# A nanobody against trigger factor

The starting design was a 123-residue nanobody set against a largely helical surface of trigger factor from a bioreactor metagenome. The target sequence may represent a single domain of that protein.

Target: MVVEAVADAEKMEAADEDVETELKAMADQYKMEVDKLKEALRPENYAMVAQDIKMRKAVDFMFENAIVE

Starting nanobody: QVQLQESGGGLVQAGDSLRLSCAASGRSFSSYTMGWFRQAPGKEREFVAASRSFTVYADSVKGRFTISRNNAKNTVYLQMNSLKPEDTAVYYCVAMEPPYAGSPPPEEYTDYWGQGTQVTVSS

Predicted structure:
Amino acid sequence: MVVEAVADAEKMEAADEDVETELKAMADQYKMEVDKLKEALRPENYAMVAQDIKMRKAVDFMFENAIVE
Amino acid sequence: QVQLQESGGGLVQAGDSLRLSCAASGRSFSSYTMGWFRQAPGKEREFVAASRSFTVYADSVKGRFTISRNNAKNTVYLQMNSLKPEDTAVYYCVAMEPPYAGSPPPEEYTDYWGQGTQVTVSS
Repeated sequence: MVVEAVADAEKMEAADEDVETELKAMADQYKMEVDKLKEALRPENYAMVAQDIKMRKAVDFMFENAIVE
Repeated sequence: QVQLQESGGGLVQAGDSLRLSCAASGRSFSSYTMGWFRQAPGKEREFVAASRSFTVYADSVKGRFTISRNNAKNTVYLQMNSLKPEDTAVYYCVAMEPPYAGSPPPEEYTDYWGQGTQVTVSS
């Protein structure tokens, strides 16, 4: 709620490059090839990954700027 | 800091089912990628399953194992059906922090591991 409102207010978005970076990190954590991981990815999962990135950007912004209201 | 405690392991026969639980305490559970790894005697630790934005399984367990989570209870589960002797291992629950969005993957991730629970499948 608050995190999402911050993301929207600050126009935070996830680019395709952000999603690619996230998928590579996931593959490294799971000890698997990124192309193999991408085989499990569906359009709805892509949107969920992108939304998760957007929310994490908002959290980082809040910590960086000490938003307390 | 997250602390993880696995339970539900034991000795079973091939074809049996087991359900592992992993209770998490400490910081917010919902922000982590929760997963399971396993290590058979004399072998390297291997990935089993993980779930956050979407669920991924190792090929060796697809169709037999199901990961799920209950955020209200800070608990992740691994339902293991049609167990085989090859599934014999210590199973570890892992809480994995994803990198910050747009950043390159770090050389070293901050992961939190449980102490493990033994699953032994006899033929």

Every structure here was predicted, and every effect reflects a computed assessment of the interface rather than a measurement. Numbering runs sequentially along each chain, without an antibody scheme.

The nanobody gathered Thr33, Phe37, Phe47, Ala50, Val56 and Met96 around target Tyr30. In CDR2, Phe54 lay in a mostly hydrophobic patch that included target Met26, Leu37, Leu41 and Val49, while Arg52 and Asp59 formed salt bridges with target Asp52 and Lys36, respectively. CDR3 reached target Ala25, Gln29, Ile53, Arg56 and Asp60. Each design below was compared with its parent, the best design up to that point.

## p.Val56Phe, p.Glu97Tyr and p.Ser103Tyr

Carrying p.Val56Phe, p.Glu97Tyr and p.Ser103Tyr, the nanobody was predicted to bind much like the parent. Phe56 kept valine's partners and added target Ala40, while Tyr103 reached target Asp60. Tyr97 preserved a hydrogen bond to target Gln29, as a backbone interaction readily allows. The pose shifted, the added contacts brought no net advantage, and the parent was retained.

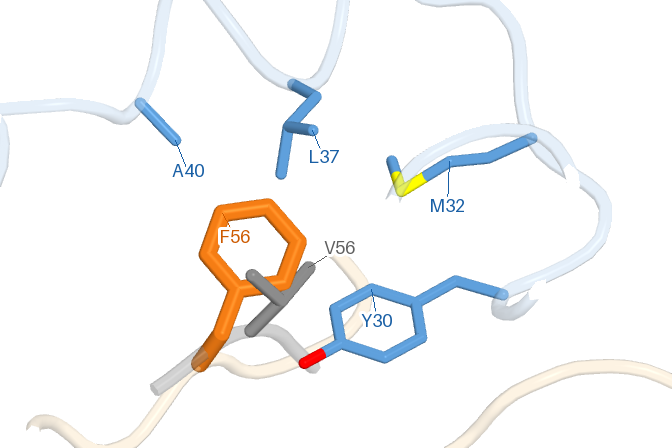
The p.Val56Phe change, old side chain gray and new orange, with target Tyr30, Met32, Leu37 and Ala40 in blue. Dashes in these pictures mark polar contacts in a single prediction; only those that persist from model to model count as bonds in the text.

## p.Phe54Tyr and p.Pro105Arg

The variant with p.Phe54Tyr and p.Pro105Arg behaved in prediction as a severely compromised binder. It could not be placed reliably. Pro105 had only grazed target Ala25, whereas Phe54 had packed extensively, so a hydroxyl forced among hydrophobic groups was a plausible, though unisolated, cause.

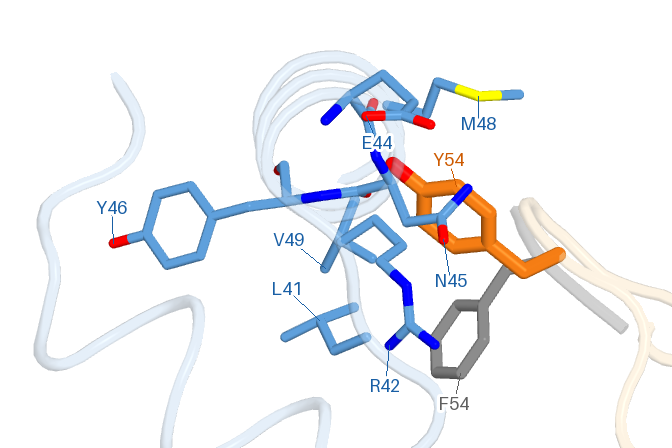
The p.Phe54Tyr change laid onto the parent's pose, near target Leu41, Asn45, Met48 and Val49.

## p.Ser53Asp and p.Met96His

The p.Ser53Asp and p.Met96His changes hurt predicted binding and left the pose uncertain. Ser53 had rested on target Met48 and Val49, poor company for a carboxylate. Histidine may also have fitted target Gln29 and Tyr30 less well than flexible methionine.

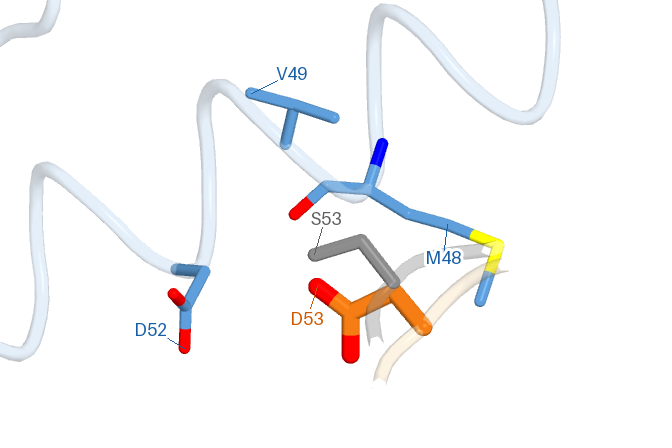
The p.Ser53Asp change laid onto the parent's pose, with target Met48, Val49 and Asp52.

## p.Asp59Trp and p.Gly102Asp

With p.Asp59Trp and p.Gly102Asp, the nanobody was expected to bind more weakly than the parent. No dependable arrangement emerged. Tryptophan could not maintain the salt bridge to target Lys36, and Asp102 may have been repelled by target Asp18, which glycine had brushed.

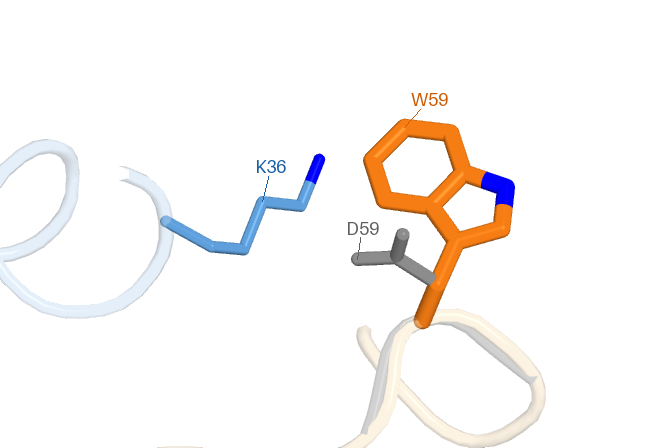
The p.Asp59Trp change laid onto the parent's pose, beside target Lys36.

## p.Ala50Glu, p.Pro98Thr and p.Pro99Leu

The design combining p.Ala50Glu, p.Pro98Thr and p.Pro99Leu was modelled as a poorer binder, with no settled pose. Ala50 had packed against target Tyr30, perhaps leaving little room for glutamate. Pro99 had met target Ala25 and Arg56, and removing consecutive prolines may have loosened CDR3.

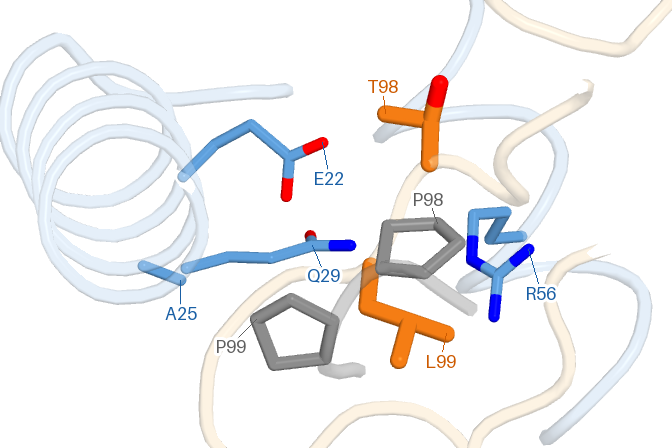
The p.Pro99Leu and p.Pro98Thr changes, with target Glu22, Ala25, Gln29 and Arg56.

## p.Pro98Trp and p.Tyr109Thr

Together, p.Pro98Trp and p.Tyr109Thr were about neutral for predicted binding and were not kept. Where proline had made only glancing contact, Trp98 hydrogen-bonded to target Glu22 and lay against target Asp52 and Arg56. Thr109, however, lost tyrosine's packing on target Gln29. Gain and loss may have cancelled.

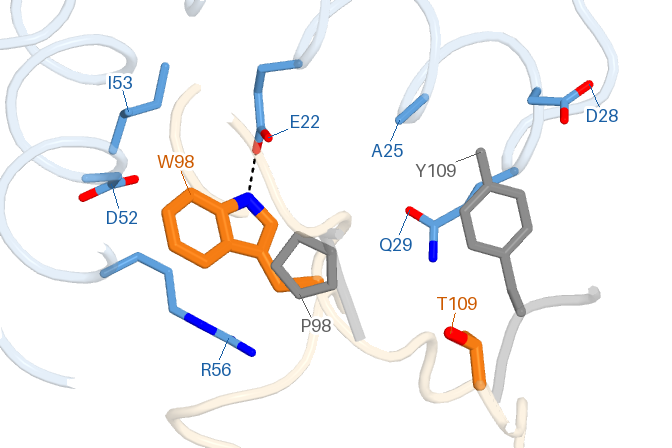
The p.Pro98Trp and p.Tyr109Thr changes, with target Glu22, Gln29, Asp52 and Arg56.

## p.Arg52Trp and p.Tyr109Lys

Bearing p.Arg52Trp and p.Tyr109Lys, the nanobody was predicted to be a weaker binder than the parent. Its placement was unreliable. Position 109 had accepted threonine in the preceding design, so suspicion fell on losing the salt bridge to target Asp52, although lysine could have carried its own cost.

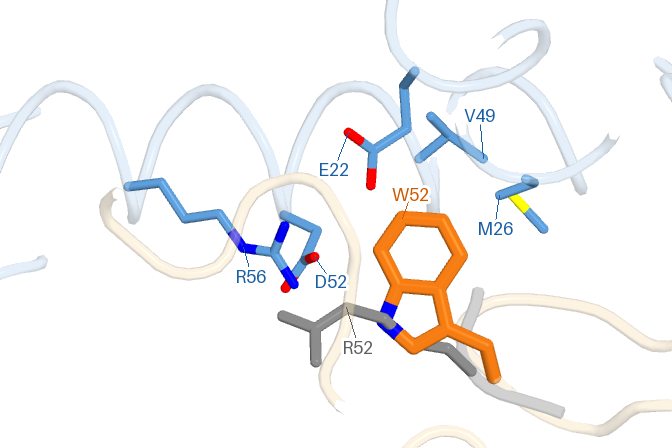
The p.Arg52Trp change, with target Glu22, Met26, Val49, Asp52 and Arg56.

## p.Ser53Leu and p.Gly102Ala

The variant with p.Ser53Leu and p.Gly102Ala behaved as an improved binder in the computation and became the parent. Leu53 retained serine's contacts with target Met48 and Val49 and extended to target Asp52. Ala102 had no consistent partner, and binder Val56 lost contact with target Leu37. Fuller hydrophobic packing by leucine seemed the likeliest explanation, though alanine may have stiffened CDR3.

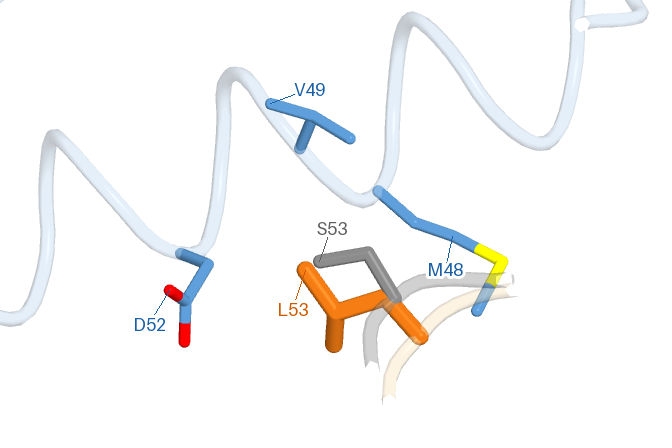
The p.Ser53Leu change, with target Met48, Val49 and Asp52.

## p.Ser103Leu and p.Glu107Arg

The p.Ser103Leu and p.Glu107Arg changes helped predicted binding and were carried forward. Neither old residue had steadily engaged the target. Leu103 now packed against target Arg56 and Lys57, whose long side chains offer nonpolar surface, and Arg107 formed a salt bridge with target Asp60 despite lying near target Arg56. Binder Tyr100 also gained a hydrogen bond to target Asp52, suggesting a better seating of the whole loop.

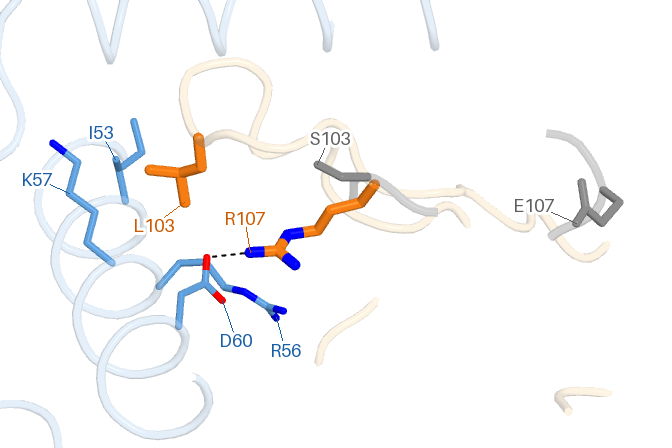
The p.Ser103Leu and p.Glu107Arg changes, with the old binder laid onto the new pose, near target Ile53, Arg56, Lys57 and Asp60.

## p.Tyr57Ile, p.Pro98Asn and p.Leu103Glu

Carrying p.Tyr57Ile, p.Pro98Asn and p.Leu103Glu, the nanobody was expected to bind far more weakly than the parent, and no convincing complex formed. Glutamate might have seemed a match for target Arg56 and Lys57, but it replaced leucine's packing surface with a charge near target Asp60. Tyr57 and Pro98 had scarcely met the target, yet could have supported loop shape.

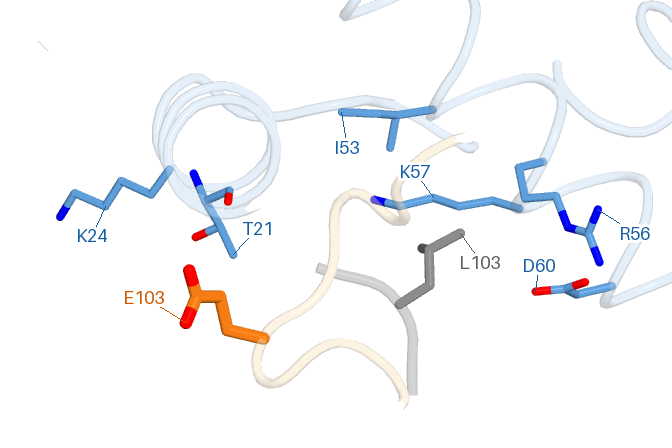
The p.Leu103Glu change laid onto the parent's pose, with target Ile53, Arg56, Lys57 and Asp60.

## p.Leu53Ser, p.Ala102Gly and p.Leu103Ser

The variant with p.Leu53Ser, p.Ala102Gly and p.Leu103Ser was modelled as a greatly compromised binder. Both serines merely skimmed the target, Gly102 lacked the packing that alanine had acquired on target Asp18 and Thr21, and Tyr100 lost its hydrogen bonds to target Glu22 and Asp52. These reversions left only p.Glu107Arg, which alone could not sustain the parent's advantage.

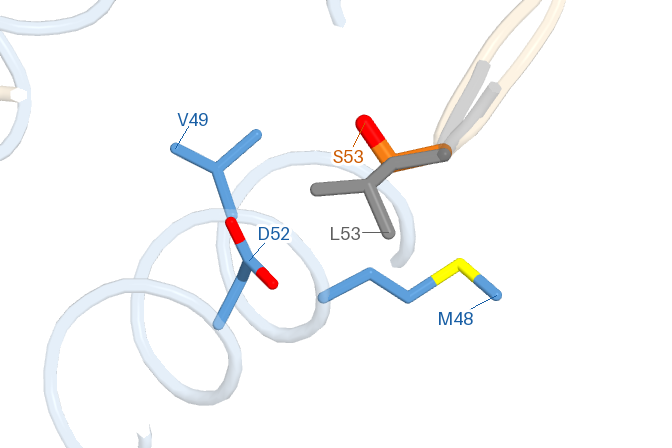
The p.Leu53Ser change, with target Met48, Val49 and Asp52.

## p.Phe54Leu, p.Pro99Met and p.Asp111Glu

The p.Phe54Leu, p.Pro99Met and p.Asp111Glu changes badly hurt predicted binding, leaving the new contacts unresolved. Leucine may have underfilled the patch covered by phenylalanine, while methionine replaced a rigid ring seated on target Glu22, Ala25 and Met26. Asp111 had been peripheral.

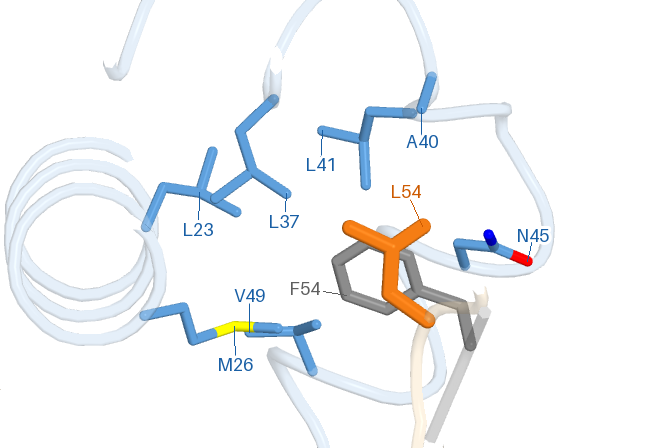
The p.Phe54Leu change, with target Met26, Leu37, Leu41 and Val49.

## p.Tyr100Gly and p.Leu103Thr

With p.Tyr100Gly and p.Leu103Thr, the nanobody was computed to be a much weaker binder than the parent. Gly100 lost tyrosine's hydrogen bonds and its packing on target Asp52 and Arg56, and Thr103 gave up target Arg56 and Lys57 for a faint contact with target Asp60. Neighbouring binder residues 99, 101 and 102 also shed contacts, suggesting that the loop bound as a unit.

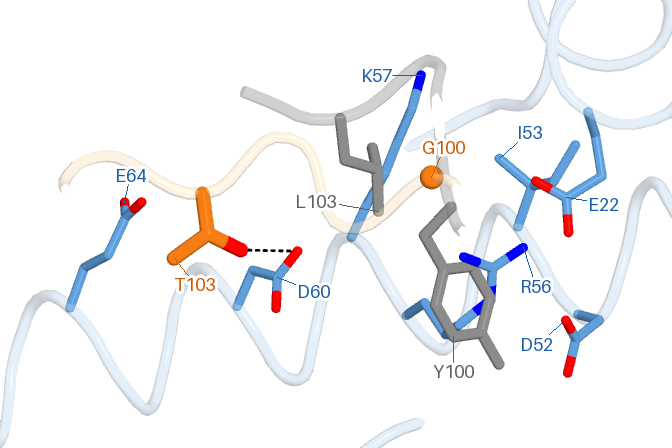
The p.Tyr100Gly and p.Leu103Thr changes, with target Glu22, Asp52, Arg56, Lys57 and Asp60.

## p.Pro99Asp and p.Tyr100Asn

The design with p.Pro99Asp and p.Tyr100Asn behaved in prediction as a far poorer binder, without a trustworthy pose. Asp99 would have brought negative charge beside target Glu22. Asparagine, though able to hydrogen-bond, probably lacked the reach and flat surface that tyrosine offered target Asp52 and Arg56.

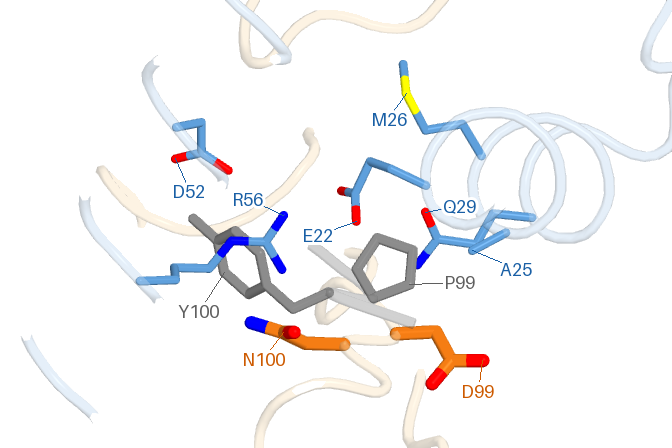
The p.Tyr100Asn and p.Pro99Asp changes, with target Glu22, Ala25, Asp52 and Arg56.

## p.Ser28Gly, p.Thr55Pro and p.Pro104Arg

The p.Ser28Gly, p.Thr55Pro and p.Pro104Arg changes helped modelled binding, and this design became the parent. The contacts did not explain why. Like their predecessors, Gly28 and Pro55 had no firm hold on the target, and Arg104 introduced a like charge near target Arg56. Elsewhere, binder Phe37 gained target Lys31, while Phe54 exchanged target Met26 and Ala40 for Met48. An effect on loop shape was possible.

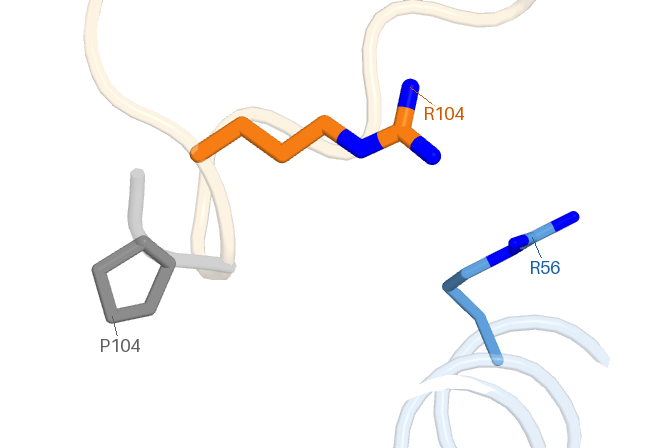
The p.Pro104Arg change, with target Arg56.

## p.Ala50Tyr and p.Pro99Tyr

Bearing p.Ala50Tyr and p.Pro99Tyr, the nanobody was predicted to bind much more weakly than the parent and found no clear orientation. Both old residues had been compact, Ala50 against target Tyr30 and Pro99 against the target helix from Glu22 to Gln29. Either aromatic ring could have crowded the interface.

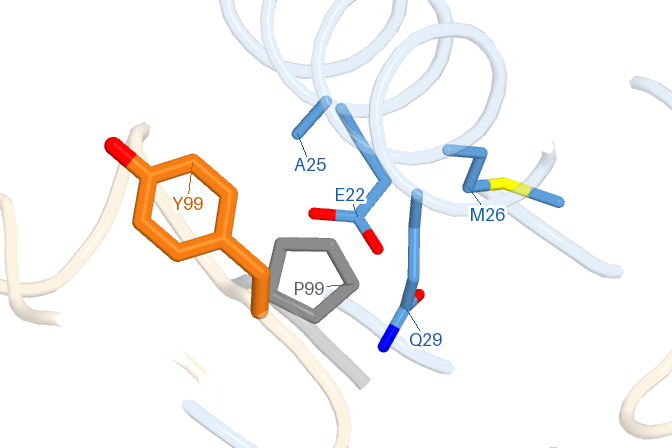
The p.Pro99Tyr change, with target Glu22, Ala25, Met26 and Gln29.

## p.Met96Val and p.Tyr100Ser

The variant with p.Met96Val and p.Tyr100Ser was computed to be a severely compromised binder, its placement doubtful. Valine may have fallen short of methionine's partners, target Gln29 and Tyr30. Serine kept a hydroxyl but lacked the ring that had packed on target Arg56 and reached target Asp52.

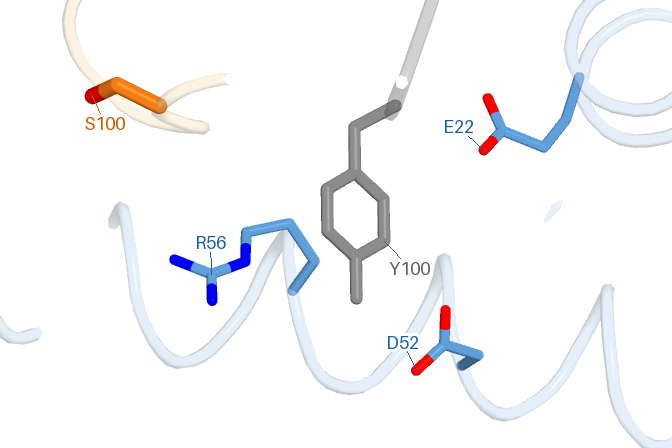
The p.Tyr100Ser change laid onto the parent's pose, with target Glu22, Asp52 and Arg56.

## The resulting design and the target's preferences

The best design combined p.Ser28Gly, p.Ser53Leu, p.Thr55Pro, p.Gly102Ala, p.Ser103Leu, p.Pro104Arg and p.Glu107Arg. Its predicted binding was far better than that of the starting design, with moderate confidence in the modelled interface.

Final nanobody: QVQLQESGGGLVQAGDSLRLSCAASGRGFSSYTMGWFRQAPGKEREFVAASRLFPVYADSVKGRFTISRNNAKNTVYLQMNSLKPEDTAVYYCVAMEPPYAALRPPREYTDYWGQGTQVTVSS

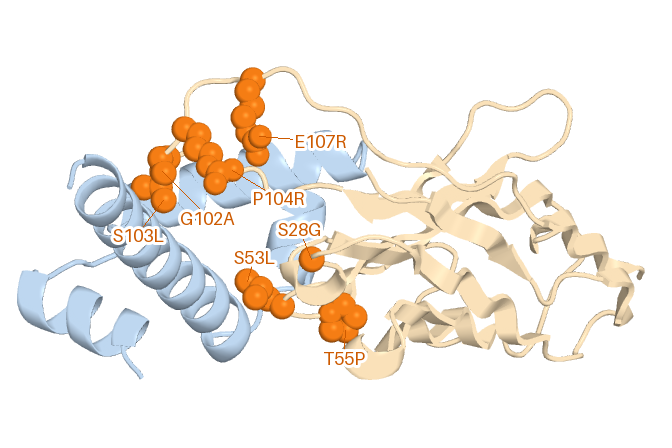
The final complex, target pale blue and nanobody pale orange, with side chains that differ from the start as orange spheres.

The predictions favored nonpolar bulk in specific places: Leu53 on target Met48 and Val49, Phe54 beside target Leu41 and Val49, and Leu103 along target Ile53, Arg56 and Lys57. They also favored aromatic Tyr100 against target Asp52 and Arg56, flexible Met96 at target Gln29 and Tyr30, and compact residues at binder positions 50 and 99. Binder Arg52 and Asp59 kept their salt bridges to target Asp52 and Lys36, whereas that of Arg107 did not persist in the final interface.

Designs fared poorly in prediction when they placed acids at binder positions 50, 53, 99, 102 or 103, shortened Tyr100 or Leu103, or replaced Ala50, Arg52, Phe54, Asp59, Met96 or Pro99. Larger aromatics at 56 and 98 added contacts without evident benefit. Because changes came in groups, these assignments remained inferences, but together they favored adding hydrophobic packing at 53 and 103 while preserving the close fit around target Tyr30.